The target is a VapB-type antitoxin from Acidilobales.

Target sequence: MSNKVKVRSKEIEINDEVLLKIRKYANTEMTLDELAKELNLEGWEEAYEFVKKVPAWLLRSYSQRLVH

Starting nanobody, numbered sequentially: EVQLVESGGGLVEAGGSLRLSCVASGLSLSRFDMAWFRQVPGQEREFVSHIEPPDGSTYYADSVKGRFTISRDNAKNAMYLQMNELKPDDTAVYYCAAGRVIGGLYTVPEAYKFWGQGTQVTVSS

Modelled complex:
């Protein structure tokens, strides 16, 4: 099992810092443009591809909104 | 401040067609995941369709594939659901929804922060 996600030609390791950024995106009004900047991605399109590929089980905060 | 308002519902005979519209105000939805859900009284909301931003892939519940088409007009800040070959089983209140789908979890209502008030679709036999 890999904690890495490939977006276009980039590879992003999903560590604790990245998980916090994903959680902020999910739970606030943070935009995809802002997320792309925080992840050093080239725009909202790459950020969207990234969040779509994140394994849902890695997102306890997000899963917390789905599971009680 | 996002407000979603559905329209286009009504009474239609089986085999007929309806087009639902969802117009948003308060924010540009060009970068949001959009979906249609429907609900019959006493039941949980049922996923109908999802469209990825801005011109991304479309997804459908098996029960509506081939009959329903979701689309989005980002310039009008709107989403649509074209419903063809309607059946009595399609009778429900239809809700448009907007949110942030993560991990491909597009069928769960919890992915969507903003919801409309619903529009009734009634299909008579």
């Amino acid at each position: 099992m890999s904690n890495k996600v490939k977006v276009r030609s980039k590879e992003i390791e999903i560590n604790d810092e990245v998980l916090l950024k994903i959680r902020k995106y999910a739970n606030t009004e943070m935009t995809l443009d802002e997320l792309a900047k925080e992840l050093n991605l080239e725009g909202w399109e790459e950020a969207y591809e990234f969040v779509k590929k994140v394994p849902a089980w890695l997102l306890r905060s997000y899963s917390q909104r789905l599971v009680h | 401040e996002v407000q979603l308002v559905e329209s286009g519902g009504g009474l239609v005979e089986a085999g007929g067609s309806l087009r639902l519209s969802c117009v948003a105000s308060g924010l540009s939805l060009s970068r949001f995941d959009m979906a249609w859900f429907r609900q019959v009284p006493g039941q949980e909301r049922e996923f109908v369709s999802h469209i990825e931003p801005p011109d991304g892939s479309t997804y459908y519940a098996d029960s509506v594939k081939g009959r329903f088409t979701i689309s989005r007009d980002n310039a009008k800040n709107a989403m649509y659901l074209q419903m063809n070959e309607l059946k009595p089983d399609d009778t429900a209140v239809y809700y448009c929804a907007a949110g942030r789908v993560i991990g491909g979890l597009y069928t769960v209502p919890e992915a969507y922060k903003f919801w409309g008030q619903g529009t009734q679709v009634t299909v008579s036999s």

All structures and binding changes described here are computed predictions, not laboratory measurements.

Should G104Y and L105F be made in CDR3, predicted recognition of the target will deteriorate. In the starting binder, Gly104 only grazes target Lys52 and Leu105 has no stable partner. The mutant cannot be placed reliably, so the cause is unclear, and the starting nanobody remains the working design.

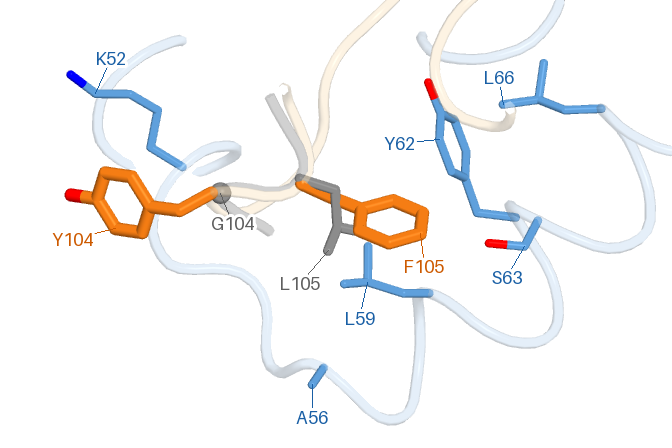
G104Y and L105F near target Lys52, Leu59 and Tyr62, with old side chains gray, new ones orange and target residues blue. In every panel, a dashed line is a polar contact in that particular model; the text goes by what most predictions agree on, which may be fewer bonds.

Predicted binding after R31Q, E52W, I102W and E110D is far worse than that of the working design. The swaps remove the charges that pair binder Arg31 with target Asp33 and binder Glu52 with target Lys52. Tryptophan may also overfill the hydrophobic patch of target Tyr25, Ala26, Val54, Leu59 and Tyr62 that holds binder Ile102, although no dependable structure confirms this.

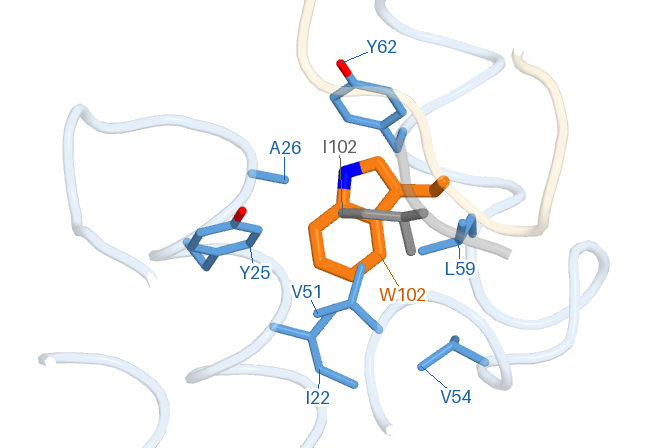
I102W among target Ile22, Tyr25, Val54 and Leu59.

From what the model says, combining D33E, E52D, I102T and G103R likely diminishes binding sharply. Binder Asp33 and Glu52 originally lie against target Tyr48, and binder Gly103 forms a backbone hydrogen bond with target Val51. The new arrangement is uncertain, but threonine offers less hydrophobic surface, and arginine may obstruct the close backbone approach that glycine allows.

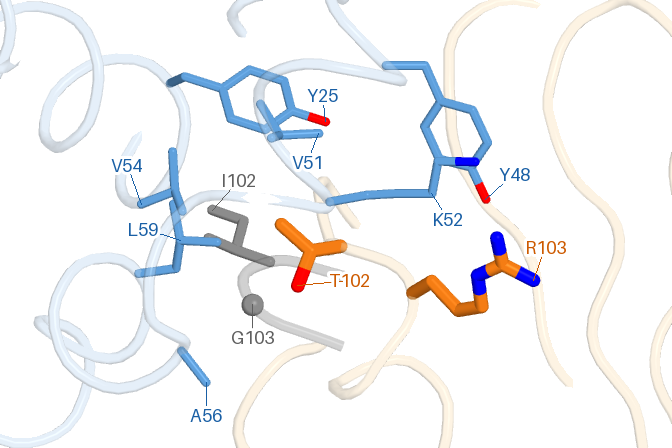
I102T and G103R near target Tyr25, Val51 and Val54.

With L27Y and R100F in place, the binder is expected to underperform the working design. Its Leu27 is peripheral, whereas Arg100 in CDR3 hydrogen-bonds to the backbone of target Tyr25, Thr28 and Met30. A phenyl ring cannot donate these bonds, a plausible cause, though the mutant's position is unresolved.

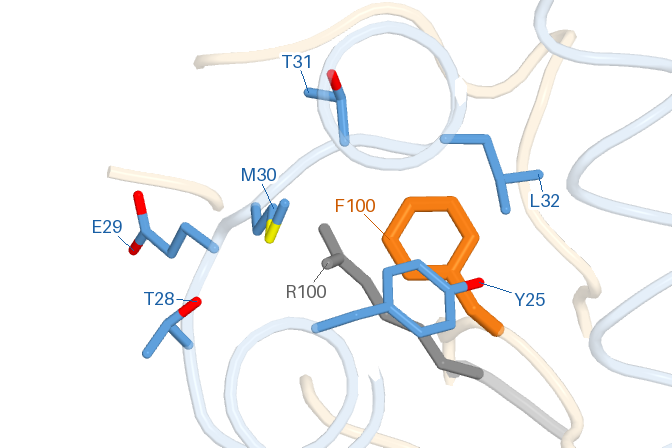
R100F beside target Tyr25, Thr28 and Met30.

In the F32K and P54F mutant, the modelled interaction is strengthened. Lys32 in CDR1 forms a salt bridge with target Glu29, where phenylalanine had no lasting contact. In CDR2, Phe54 extends proline's contact with target Trp44 to Leu32 and Tyr48, while binder Asp33 and Glu52 lose their hold on Tyr48. Either the charge pair or the broader hydrophobic packing could account for the gain, and both swaps enter the working design.

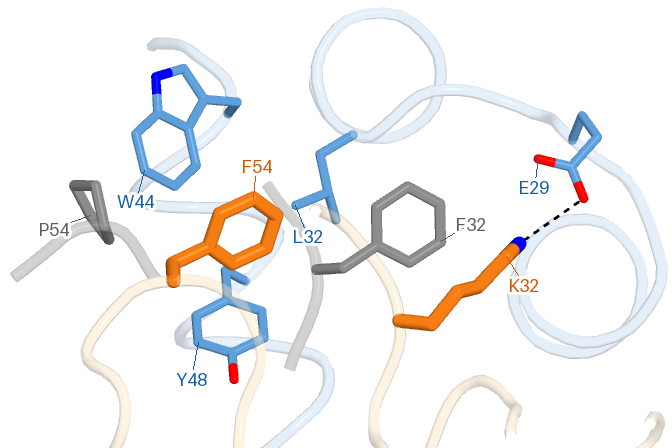
F32K and P54F with target Glu29, Leu32, Trp44 and Tyr48.

Should P53A and R100E be made, recognition is predicted to deteriorate severely. No reliable complex emerges. Alanine removes the proline ring that rests on target Tyr48, while glutamate cannot donate arginine's hydrogen bonds to the target backbone and may be repelled by target Glu29.

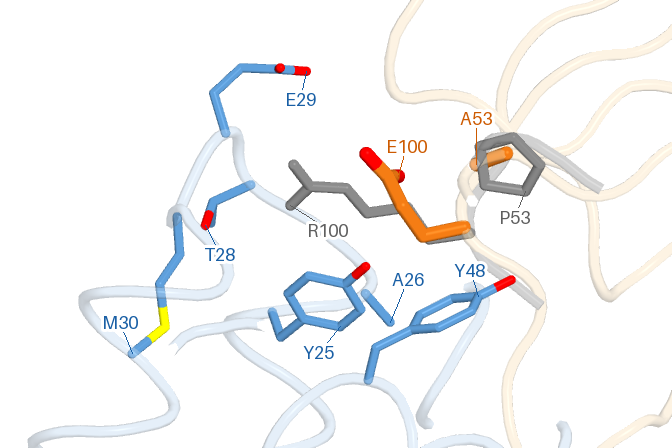
P53A and R100E, laid onto the earlier design's pose, near target Tyr25, Glu29 and Tyr48.

Computed binding after S28T, K32F, E52D and A111G is far worse than that of the working design. Binder Ser28 and Ala111 have no regular partners. Restoring Phe32 removes the salt bridge to target Glu29, and the shorter Asp52 may sit poorly beside target Lys52, but the mutant's placement is uncertain and these effects cannot be separated.

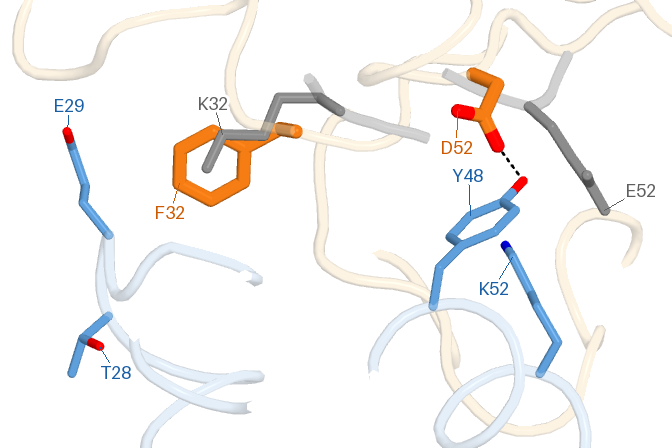
K32F and E52D near target Glu29, Tyr48 and Lys52.

According to the model, the set of E52R, G104L and L105F likely enhances binding. Binder Phe105 keeps the contact that leucine now makes with target Leu59 and also reaches Ser63, which may help. However, binder Arg52 trades a salt bridge with target Lys52 for simple packing, Leu104 finds no steady partner, and Ile102 loses a contact with target Val51. The contacts explain the gain only partly, and all three swaps are carried forward.

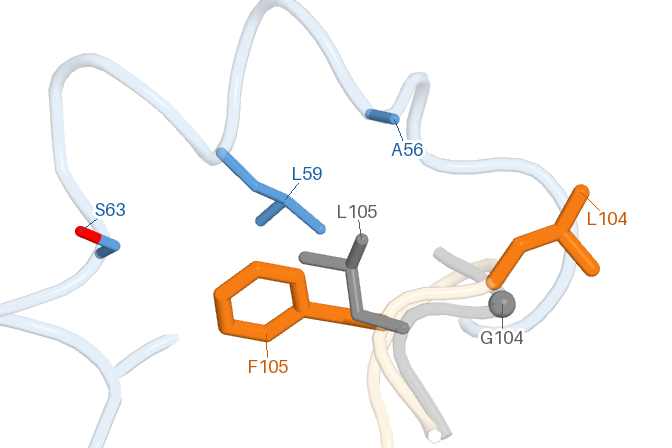
G104L and L105F near target Ala56, Leu59 and Ser63.

With M34V, F105N, T107W and K113R in place, the binder is predicted to outperform the working design. Arg113 in CDR3 retains lysine's hydrogen bond to the backbone of target Asn27, packs against that residue and adds a salt bridge to target Glu29. Its broad guanidinium group may suit this loop, although the swap is not tested alone. Binder Asn105 still touches target Leu59 but not Ser63, and binder Val34 and Trp107 make no persistent contact. All four swaps are kept.

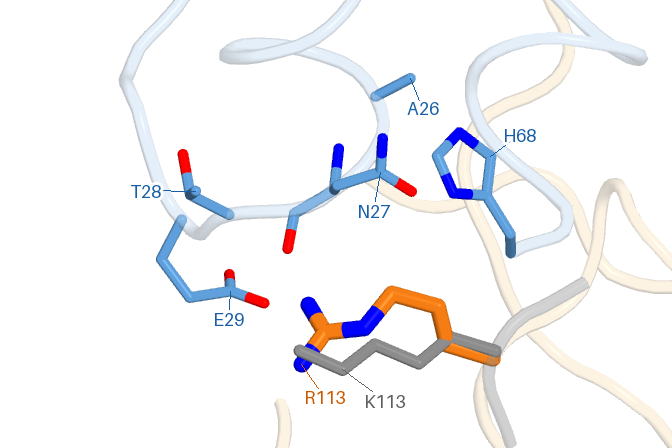
K113R beside target Asn27, Thr28 and Glu29.

In the mutant carrying F54Y, I102Y, G103L and L104M, the computed interaction is greatly weakened, and its geometry is unresolved. The tyrosines would bring hydroxyl groups to largely hydrophobic sites, with much added bulk at binder position 102. Leucine at 103 may hinder the backbone bond to target Val51.

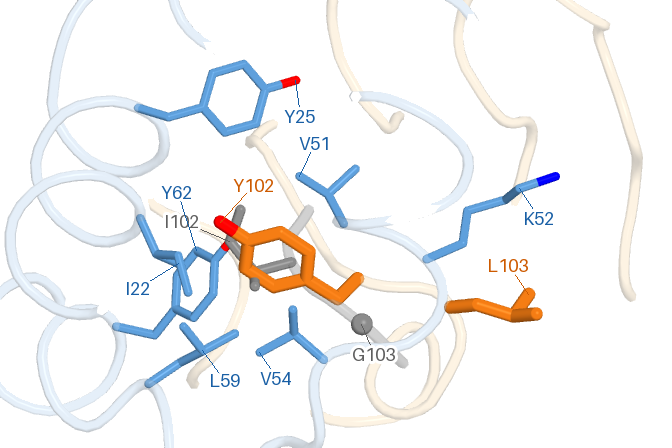
I102Y and G103L among target Ile22, Tyr25, Val51 and Leu59.

Should R52M, P53H and G103Y be made, modelled recognition will deteriorate steeply. The replaced residues contact target Lys52, Tyr48 and Val51, respectively, and the new ones cannot be located with confidence. Another large loss accompanies replacement of binder Gly103, suggesting little room there, though other swaps are always present.

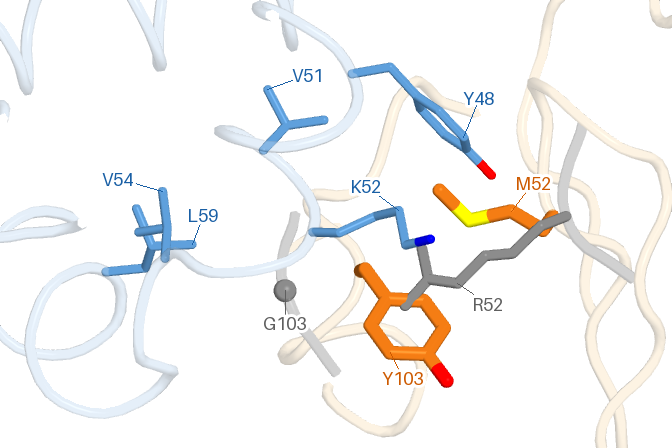
R52M and G103Y near target Tyr48, Val51 and Lys52.

Expected binding after R52Y and A111F is worse than that of the working design. Binder Tyr52 lies against target Lys52 as arginine did, and Phe111 in CDR3 gains a contact with target Leu66. These contacts do not explain the decline.

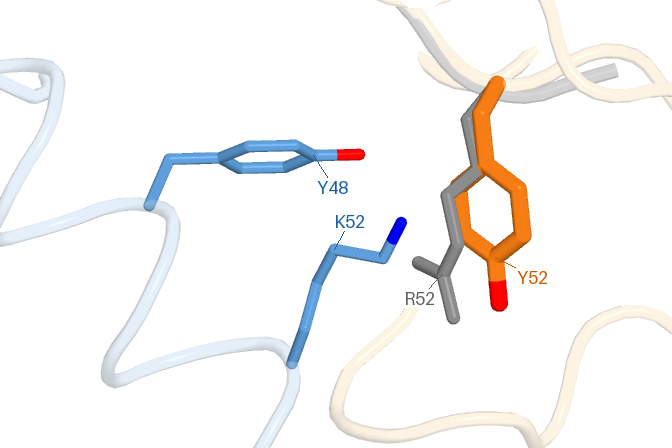
R52Y beside target Tyr48 and Lys52.

From what the model says, pairing R52Y with L104N likely diminishes binding. Here binder Tyr52 only brushes target Tyr48 and Lys52, and Asn104 gives up leucine's marginal contact with target Leu59. The salt bridge from binder Arg113 to target Glu29 also disappears, which may contribute.

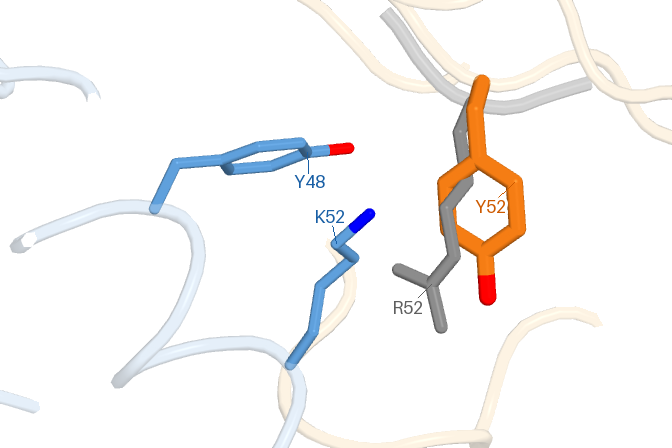
R52Y with target Tyr48 and Lys52.

With P53F, F54R and F114N in place, the binder is predicted to underperform the working design by a wide margin. Its Phe53 loses proline's packing on target Tyr48. Binder Arg54 still meets target Leu32, Trp44 and Tyr48, but a charged group probably suits this hydrophobic surface less well than a phenyl ring. Target Glu29 loses both its faint contact with binder position 114 and its salt bridge to Arg113.

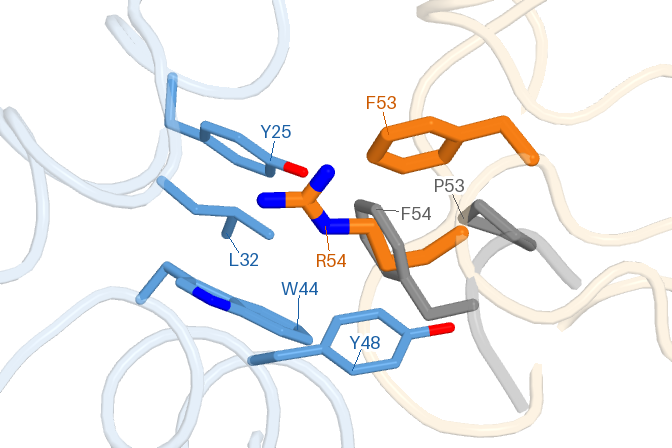
P53F and F54R near target Tyr25, Leu32, Trp44 and Tyr48.

In the I102L and R113P mutant, the predicted interaction is weakened. Binder Leu102 occupies the same patch as isoleucine but, being branched differently, no longer reaches target Val54. Proline loses all of arginine's contacts with target Asn27 and Glu29. Either loss could be responsible.

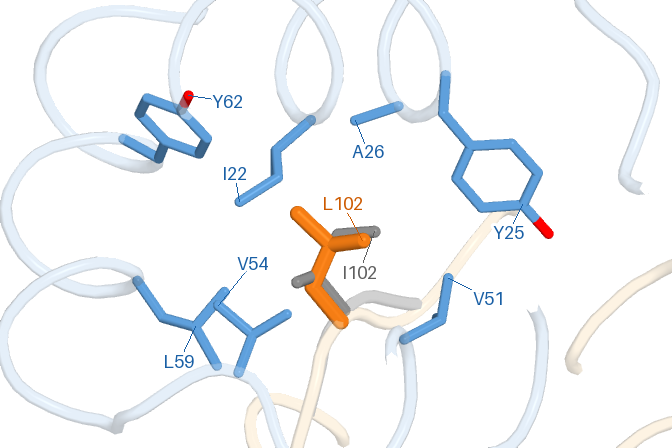
I102L among target Ile22, Tyr25, Ala26, Val54 and Leu59.

Modelled binding after R52Y and N105L is worse than that of the working design. Binder Leu105 preserves the contact with target Leu59, while Tyr52 leaves target Lys52 and only skims Tyr48. Every mutant containing R52Y declines, which points to a preference for arginine over tyrosine without isolating it.

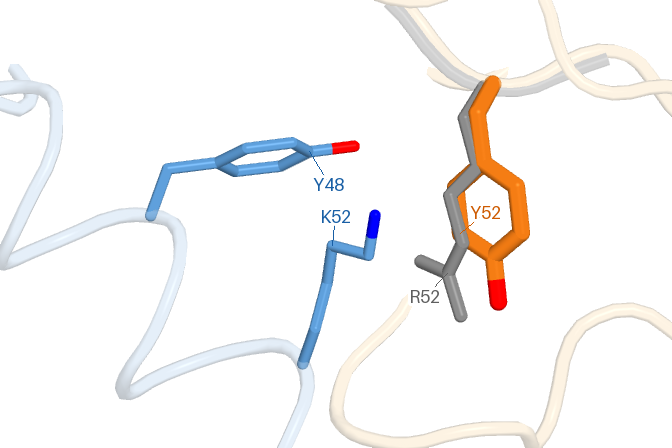
R52Y next to target Tyr48 and Lys52.

The best design overall carries F32K, M34V, E52R, P54F, G104L, L105N, T107W and K113R. It is predicted to bind far better than the starting nanobody, and its interface is modelled with moderate confidence.

Final sequence: EVQLVESGGGLVEAGGSLRLSCVASGLSLSRKDVAWFRQVPGQEREFVSHIRPFDGSTYYADSVKGRFTISRDNAKNAMYLQMNELKPDDTAVYYCAAGRVIGLNYWVPEAYRFWGQGTQVTVSS

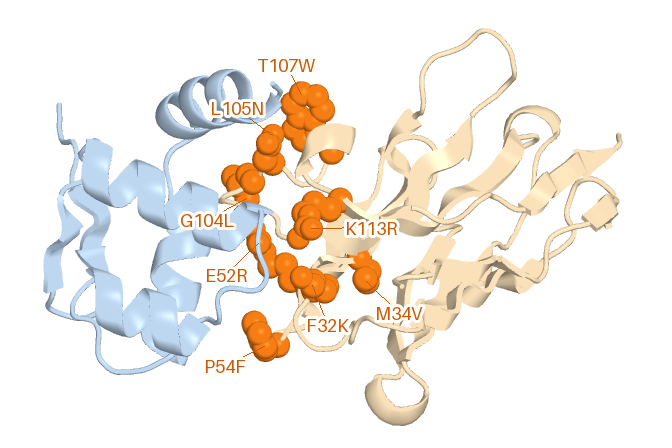
The final complex, with the target pale blue, the binder pale orange and side chains that differ from the start as orange spheres.

The predictions favor a binder that surrounds the target's Asn27 to Met30 segment with positively charged hydrogen-bond donors. Binder Lys32 and Arg113 pair with target Glu29, while Arg100 and Arg113 engage the target backbone. They also favor covering two hydrophobic patches: binder Pro53 and an aromatic Phe54 on the surface formed by target Leu32, Trp44 and Tyr48, and a compact, branched Ile102 against target Ile22, Tyr25, Ala26, Val54 and Leu59. Binder Gly103 bonds to the backbone of target Val51, and target Lys52 is met by packing from binder Arg52 and a salt bridge from Asp55. Binder position 105 reaches target Leu59 with varied side chains.

Because the swaps come in groups, the liabilities are inferred. In the binder, the predictions disfavor losing the positive charge at 32, 100 or 113, replacing Pro53, and adding a hydroxyl or charge at 54. They also weigh against tyrosine at 52, large aromatic or small polar residues at 102, and bulky side chains at 103.